Interviewer: The target is the mechanosensitive ion channel protein MscS from Micrococcaceae: MAFDDDKQLRELRRVLPLAHLTVGELWLKYFAIGGSAGQFEVEAYLFAAHTLPVLERDLVAQALNEHFMDLGVDVRIPYSAAVDPGGETGSGELGG

The starting minibinder is: SNLTLEEFKKILRKLAEVLIKAAEEEGEFDDSLNNLIANIEKWDKMDDKEVDEEFEKALEIAKKYLGEEKYEELKKLYEEAKKKR

Backbone model:
């Protein structure tokens, strides 16, 4: 498990209560933006019982970040792609 | 609760995309799916009630193409979200 992956999940879990969403509502938002994992897989990921592919983890983060932006809440979950293969240059960012 | 009409429309479009892909893999597009597809262009202008009707049609199609377990999951989530609207 990549170091940034652990950080992403930690932030997701820390801020999820601030969203006031059920896991089902989060999953529906994730599904709507292109998420391919099932609700049980996303739920298991959120509770650290299962891993998701990088793209799917980033879509969960994106769904929450978009929700926080809609609420006007100044919280942002980091994306895994923020760490490029060339890491030291600091380039690489997922577009919304 | 925190899902807007526009978000329900996005979910409906994504569900239709998933159903189309499943039908392509099976090699079969039944009449109900073809009718749903024909209505997609109208979804942008639909109100809450009309979107709910299209969603219910899409869920019944999902039962056939995605199986009982996926249908039950989607139906539960949709009904919970709809009640809070």
């Amino acid at each position: 498990m990549a170091f940034d992956d652990d950080k992403q999940l930690r932030e997701l879990r820390r801020v999820l209560p601030l969203a006031h969403l059920t896991v089902g509502e989060l999953w529906l938002k994730y599904f709507a933006i292109g998420g391919s994992a099932g609700q049980f897989e996303v739920e298991a990921y959120l509770f650290a019982a299962h891993t998701l592919p990088v793209l799917e983890r980033d879509l969960v983060a994106q769904a929450l970040n978009e929700h926080f932006m809609d609420l006007g809440v100044d919280v942002r979950i980091p994306y895994s792609a923020a760490v490029d293969p060339g890491g030291e240059t600091g380039s690489g960012e997922l577009g919304g | 609760s925190n899902l807007t009409l526009e978000e329900f429309k996005k979910i409906l479009r994504k569900l239709a995309e998933v159903l189309i892909k499943a039908a392509e893999e099976e090699g079969e597009f039944d009449d109900s799916l073809n009718n749903l597809i024909a209505n997609i262009e109208k979804w942008d202008k639909m109100d809450d009630k009309e979107v709910d009707e299209e969603f219910e049609k899409a869920l019944e199609i999902a039962k056939k193409y995605l199986g009982e377990e996926k249908y039950e999951e989607l139906k539960k989530l949709y009904e919970e979200a709809k009640k809070k609207r």

Designer: All structures and binding effects here are computed, not measured.

Interviewer: What does I to M at binder position 11 do?

Designer: I11 sits in helix 1, with unknown contacts because the starting design cannot be placed reliably on the target. The mutation is predicted to impair binding. The mutant's placement is also uncertain, so contacts offer no explanation.

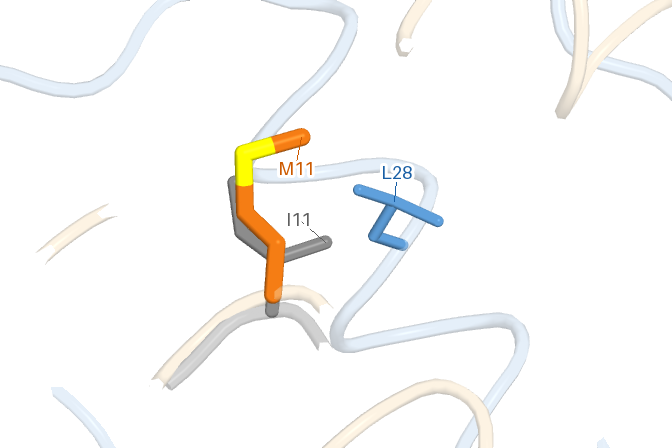
I to M at position 11 near target L28, old binder overlaid on the new pose, with the old side chain gray, the new orange and target residues blue. Each close-up shows one of several predicted models, with close polar atoms joined by dashes; the discussion ignores those that don't recur across predictions.

Interviewer: And E to P at position 7?

Designer: E7, also in helix 1, has no assignable partners. The mutant is less likely to bind, by the model. Its pose is unresolved, though proline may disrupt the helix.

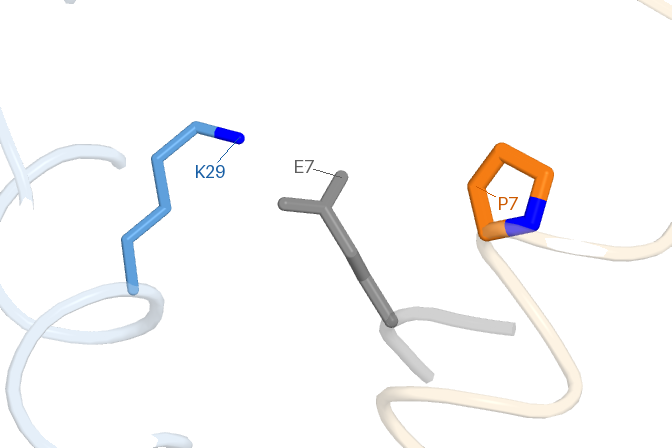
E to P at position 7, with target K29.

Interviewer: What about K to F at position 10?

Designer: The contacts of this helix 1 lysine are likewise unknown. Phenylalanine is predicted to be harmful, with no dependable structure to say why.

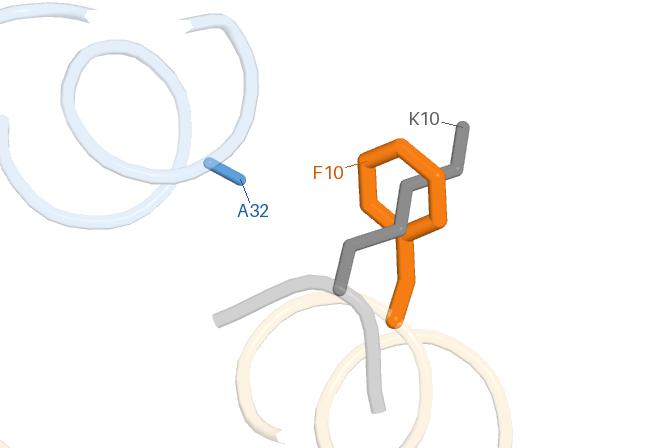
K to F at position 10, with target A32.

Interviewer: How does L to A at position 77 fare?

Designer: L77 lies in helix 4, its partners uncertain. Alanine is predicted to improve binding, and this mutant becomes the current lead. The binder now has a defined pose, with A77 against target G24, W27 and L28. A small methyl group probably lets the helices approach where leucine holds them apart.

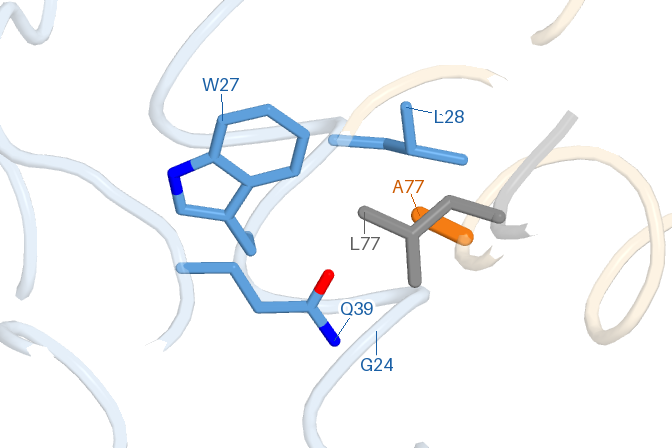
L to A at position 77, with target G24, W27 and L28.

Interviewer: On that background, what about I to M at position 11?

Designer: Here I11 rests against target L28 and A32. Methionine is again predicted to impair binding, and the pose becomes uncertain. Compact, branched isoleucine may fit this hydrophobic patch better than a long, flexible chain.

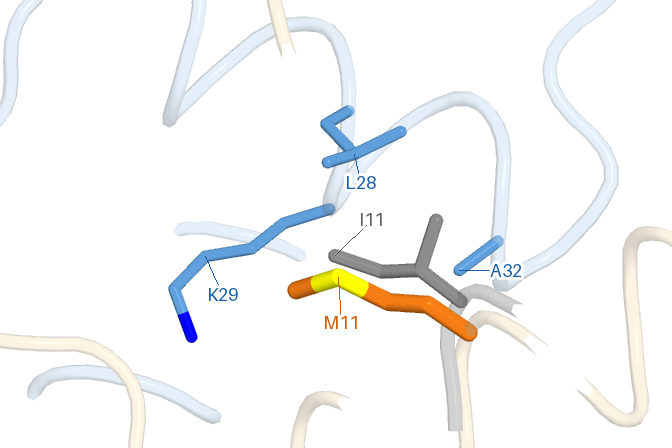
I to M at position 11, with target L28, K29 and A32.

Interviewer: And K to S at position 70?

Designer: K70, in helix 4, only grazes target W27, S36, A37 and G38. By the model, the mutant is less likely to bind. Serine meets target W27 and hydrogen-bonds to the target's Q39 backbone, but the binder shifts. Despite new contacts elsewhere, binder L3 leaves target E25, and binder E7 loses its salt bridge to target K29, which may outweigh the gains.

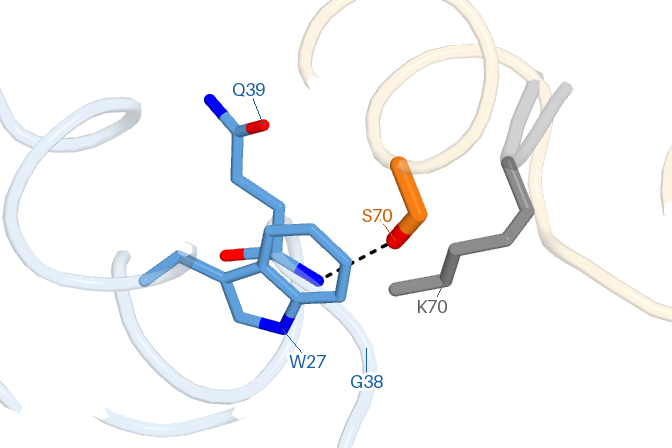
K to S at position 70, old binder overlaid on the new pose, with target W27, G38 and Q39.

Interviewer: What happens with E to L at position 7?

Designer: E7 pairs with target K29, while lying near the like-charged target D70. Leucine is predicted to be very harmful, leaving no reliable pose. The salt bridge seems to be worth more than relief from that repulsion.

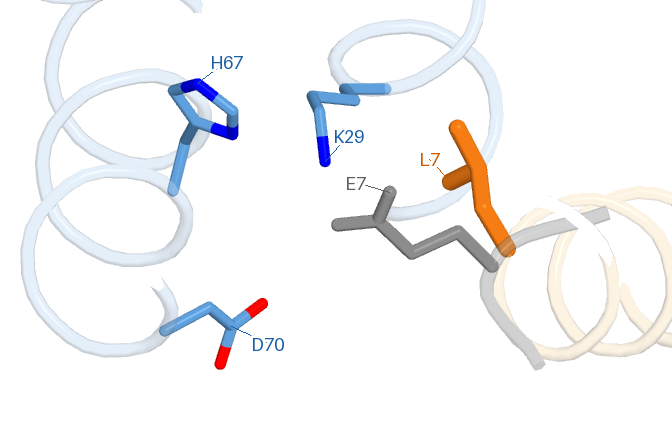
E to L at position 7, with target K29, H67 and D70.

Interviewer: And L to W at position 15?

Designer: L15, in helix 1, leans on target F31. The mutant is far less likely to bind, by the model, and cannot be placed with confidence. Tryptophan's double ring probably crowds this spot.

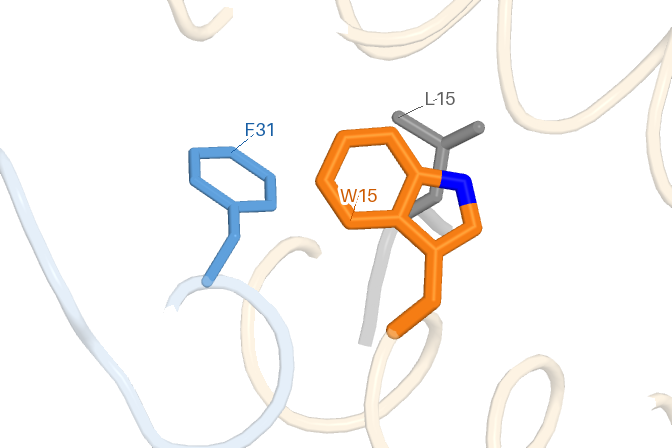
L to W at position 15, with target F31.

Interviewer: What about I to W at position 11?

Designer: I11 contacts target L28 and A32. Tryptophan is predicted to impair binding severely, and the pose is again unresolved. Together with methionine, this suggests that shape matters here as well as hydrophobicity.

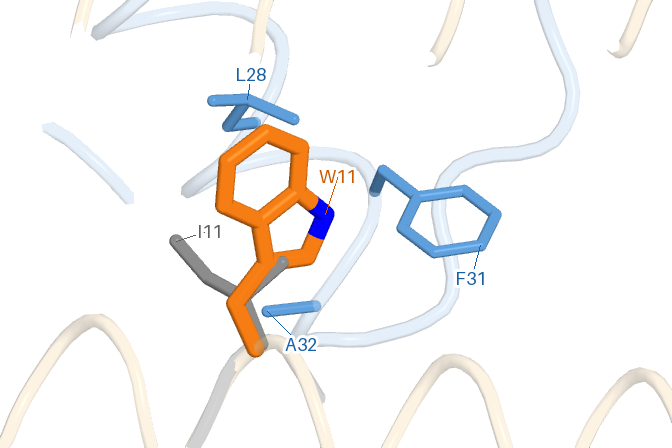
I to W at position 11, mutant overlaid on the earlier pose, with target L28, F31 and A32.

Interviewer: How about L to M at position 74?

Designer: L74, in helix 4, lies against target W27 and F31. Methionine is predicted to be harmless but no better, so leucine stays. It keeps both aromatic partners while some contacts elsewhere rearrange, suggesting that either aliphatic chain can cover these rings.

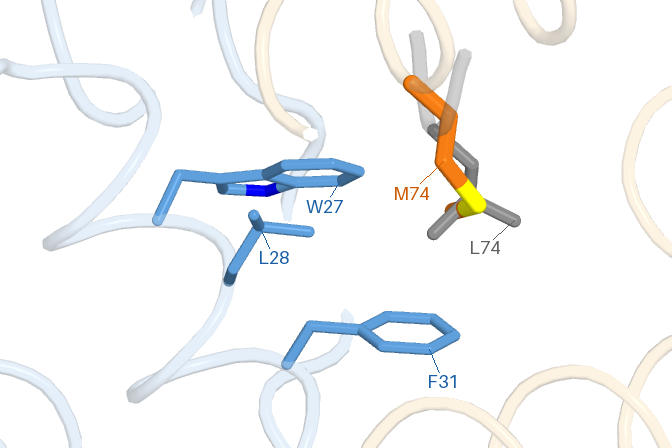
L to M at position 74, with target W27, L28 and F31.

Interviewer: And R to K at position 13?

Designer: R13, in helix 1, makes no lasting contact with the target. Predicted binding is essentially unchanged, and the current lead stands. Lysine also stays clear of the target and keeps the charge, which probably explains the indifference.

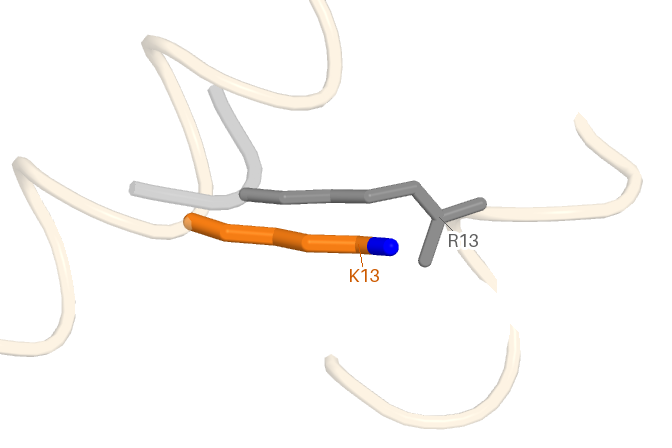
R to K at position 13, with no target residue near enough to draw.

Interviewer: What does K to R at position 14 do?

Designer: K14, in helix 1, lies across target F31 and A32. Arginine is predicted to improve binding greatly, and joins A77 in the current lead. It keeps the same partners, while binder L3 gains contact with target L28. Its flat guanidinium group may suit the aromatic surface, but the contacts alone hardly explain so large an effect.

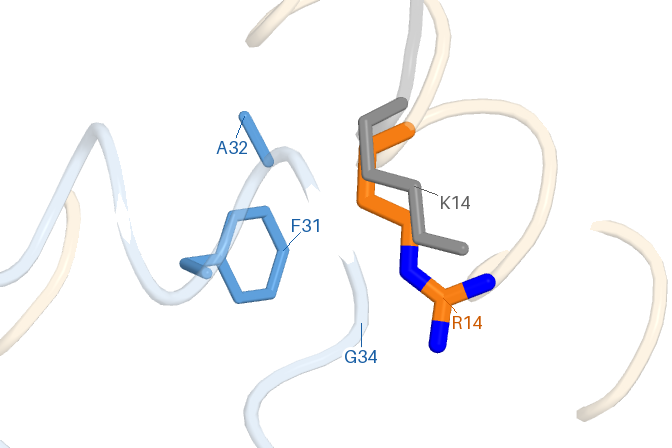
K to R at position 14, with target F31, A32 and G34.

Interviewer: And A to F at position 77?

Designer: A77 nestles against target G24, W27 and L28. By the model, this mutant is much less likely to bind. Phenylalanine trades target G24 for target Q39. Binder N2 gains contacts, but binder K10 loses its salt bridge to target E66, and binder E73 leaves target W27. As with leucine, bulk probably prevents a close fit.

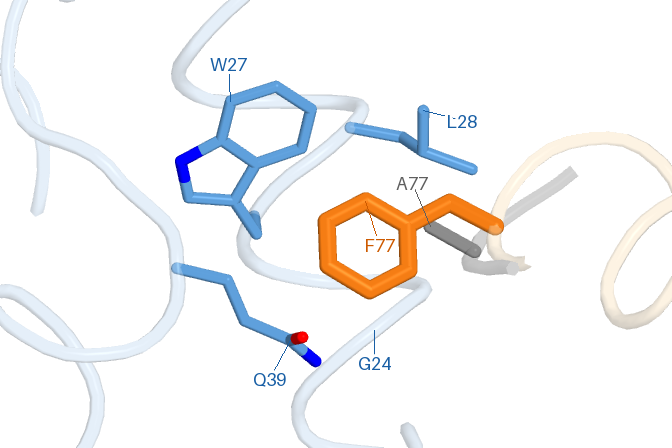
A to F at position 77, with target G24, W27, L28 and Q39.

Interviewer: What about V to A at position 18?

Designer: V18, in helix 1, touches target F31. The mutation is predicted to be very harmful. Alanine makes no consistent target contact, apparently being too short to reach the ring.

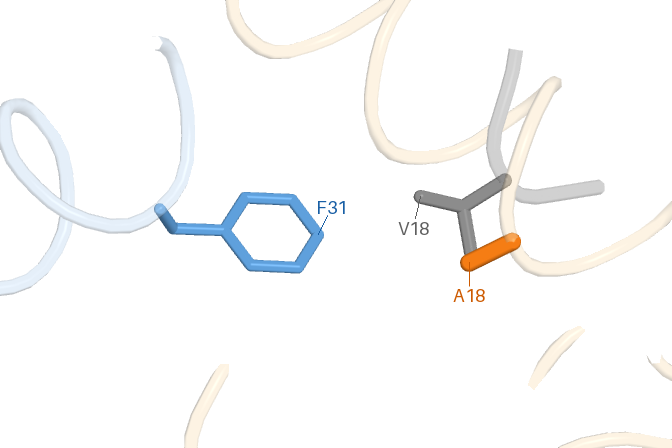
V to A at position 18, with target F31.

Interviewer: And K to A at position 70?

Designer: In the current lead, K70 just brushes target W27. Alanine is predicted to impair binding strongly. It settles against that ring, and binder R14 gains contacts with target G34 and G35, but binder K10 and E73 lose target E66 and W27, respectively. Both short replacements thus cost a distant salt bridge, so lysine may help maintain the binder's orientation.

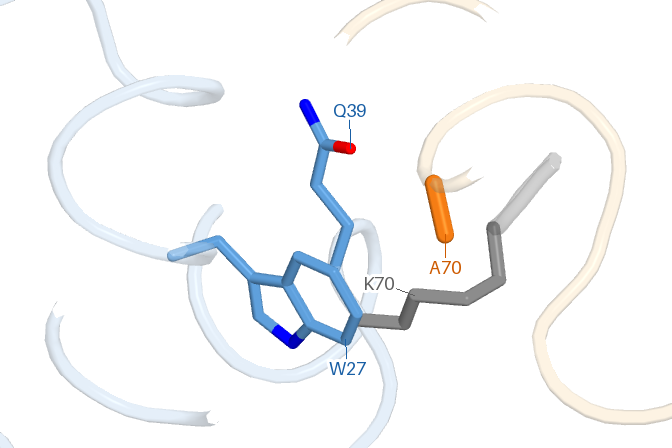
K to A at position 70, old binder overlaid on the new pose, with target W27 and Q39.

Interviewer: How does K to R at position 84 fare?

Designer: K84, in helix 4, touches target T22. The mutant is far more likely to bind, by the model, and becomes the current lead. Arginine keeps that contact, hydrogen-bonds to the target's H20 backbone, and lies against target E25 in a salt bridge, although binder A77 loses target G24. The guanidinium's multiple hydrogen-bond donors probably let it engage backbone and carboxylate together.

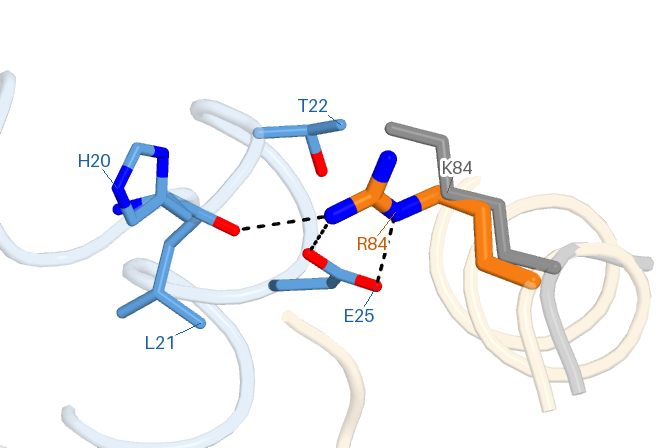
K to R at position 84, with target H20, T22 and E25.

Interviewer: Which design ranks highest overall?

Designer: The one combining L to A at position 77 with K to R at positions 14 and 84. It has a confidently modelled interface and is far more likely to bind than the start, by the model. Its sequence is: SNLTLEEFKKILRRLAEVLIKAAEEEGEFDDSLNNLIANIEKWDKMDDKEVDEEFEKALEIAKKYLGEEKYEELKKAYEEAKKRR

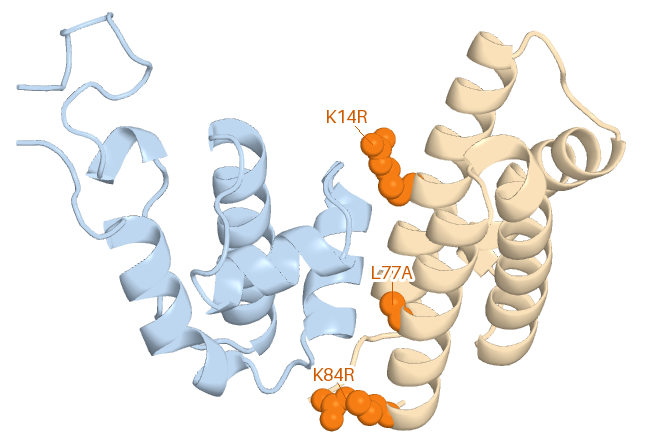
The final complex, target pale blue and binder pale orange, with side chains that differ from the start as orange spheres.

Interviewer: What does this target want from a binder?

Designer: The predictions favor two helices covering the hydrophobic patch of target W27, L28, F31 and A32 with closely sized side chains. On the binder, that means isoleucine at 11, leucine at 15, valine at 18, leucine or methionine at 74, and a small alanine at 77, with arginine at 14 against target F31.

Around that patch, they favor complementary charges: binder E7 with target K29, binder K10 with target E66, and binder R84 with target E25. They disfavor added bulk at binder positions 11, 15 and 77, shortening at 18 or 70, and proline or leucine in place of the glutamate at 7.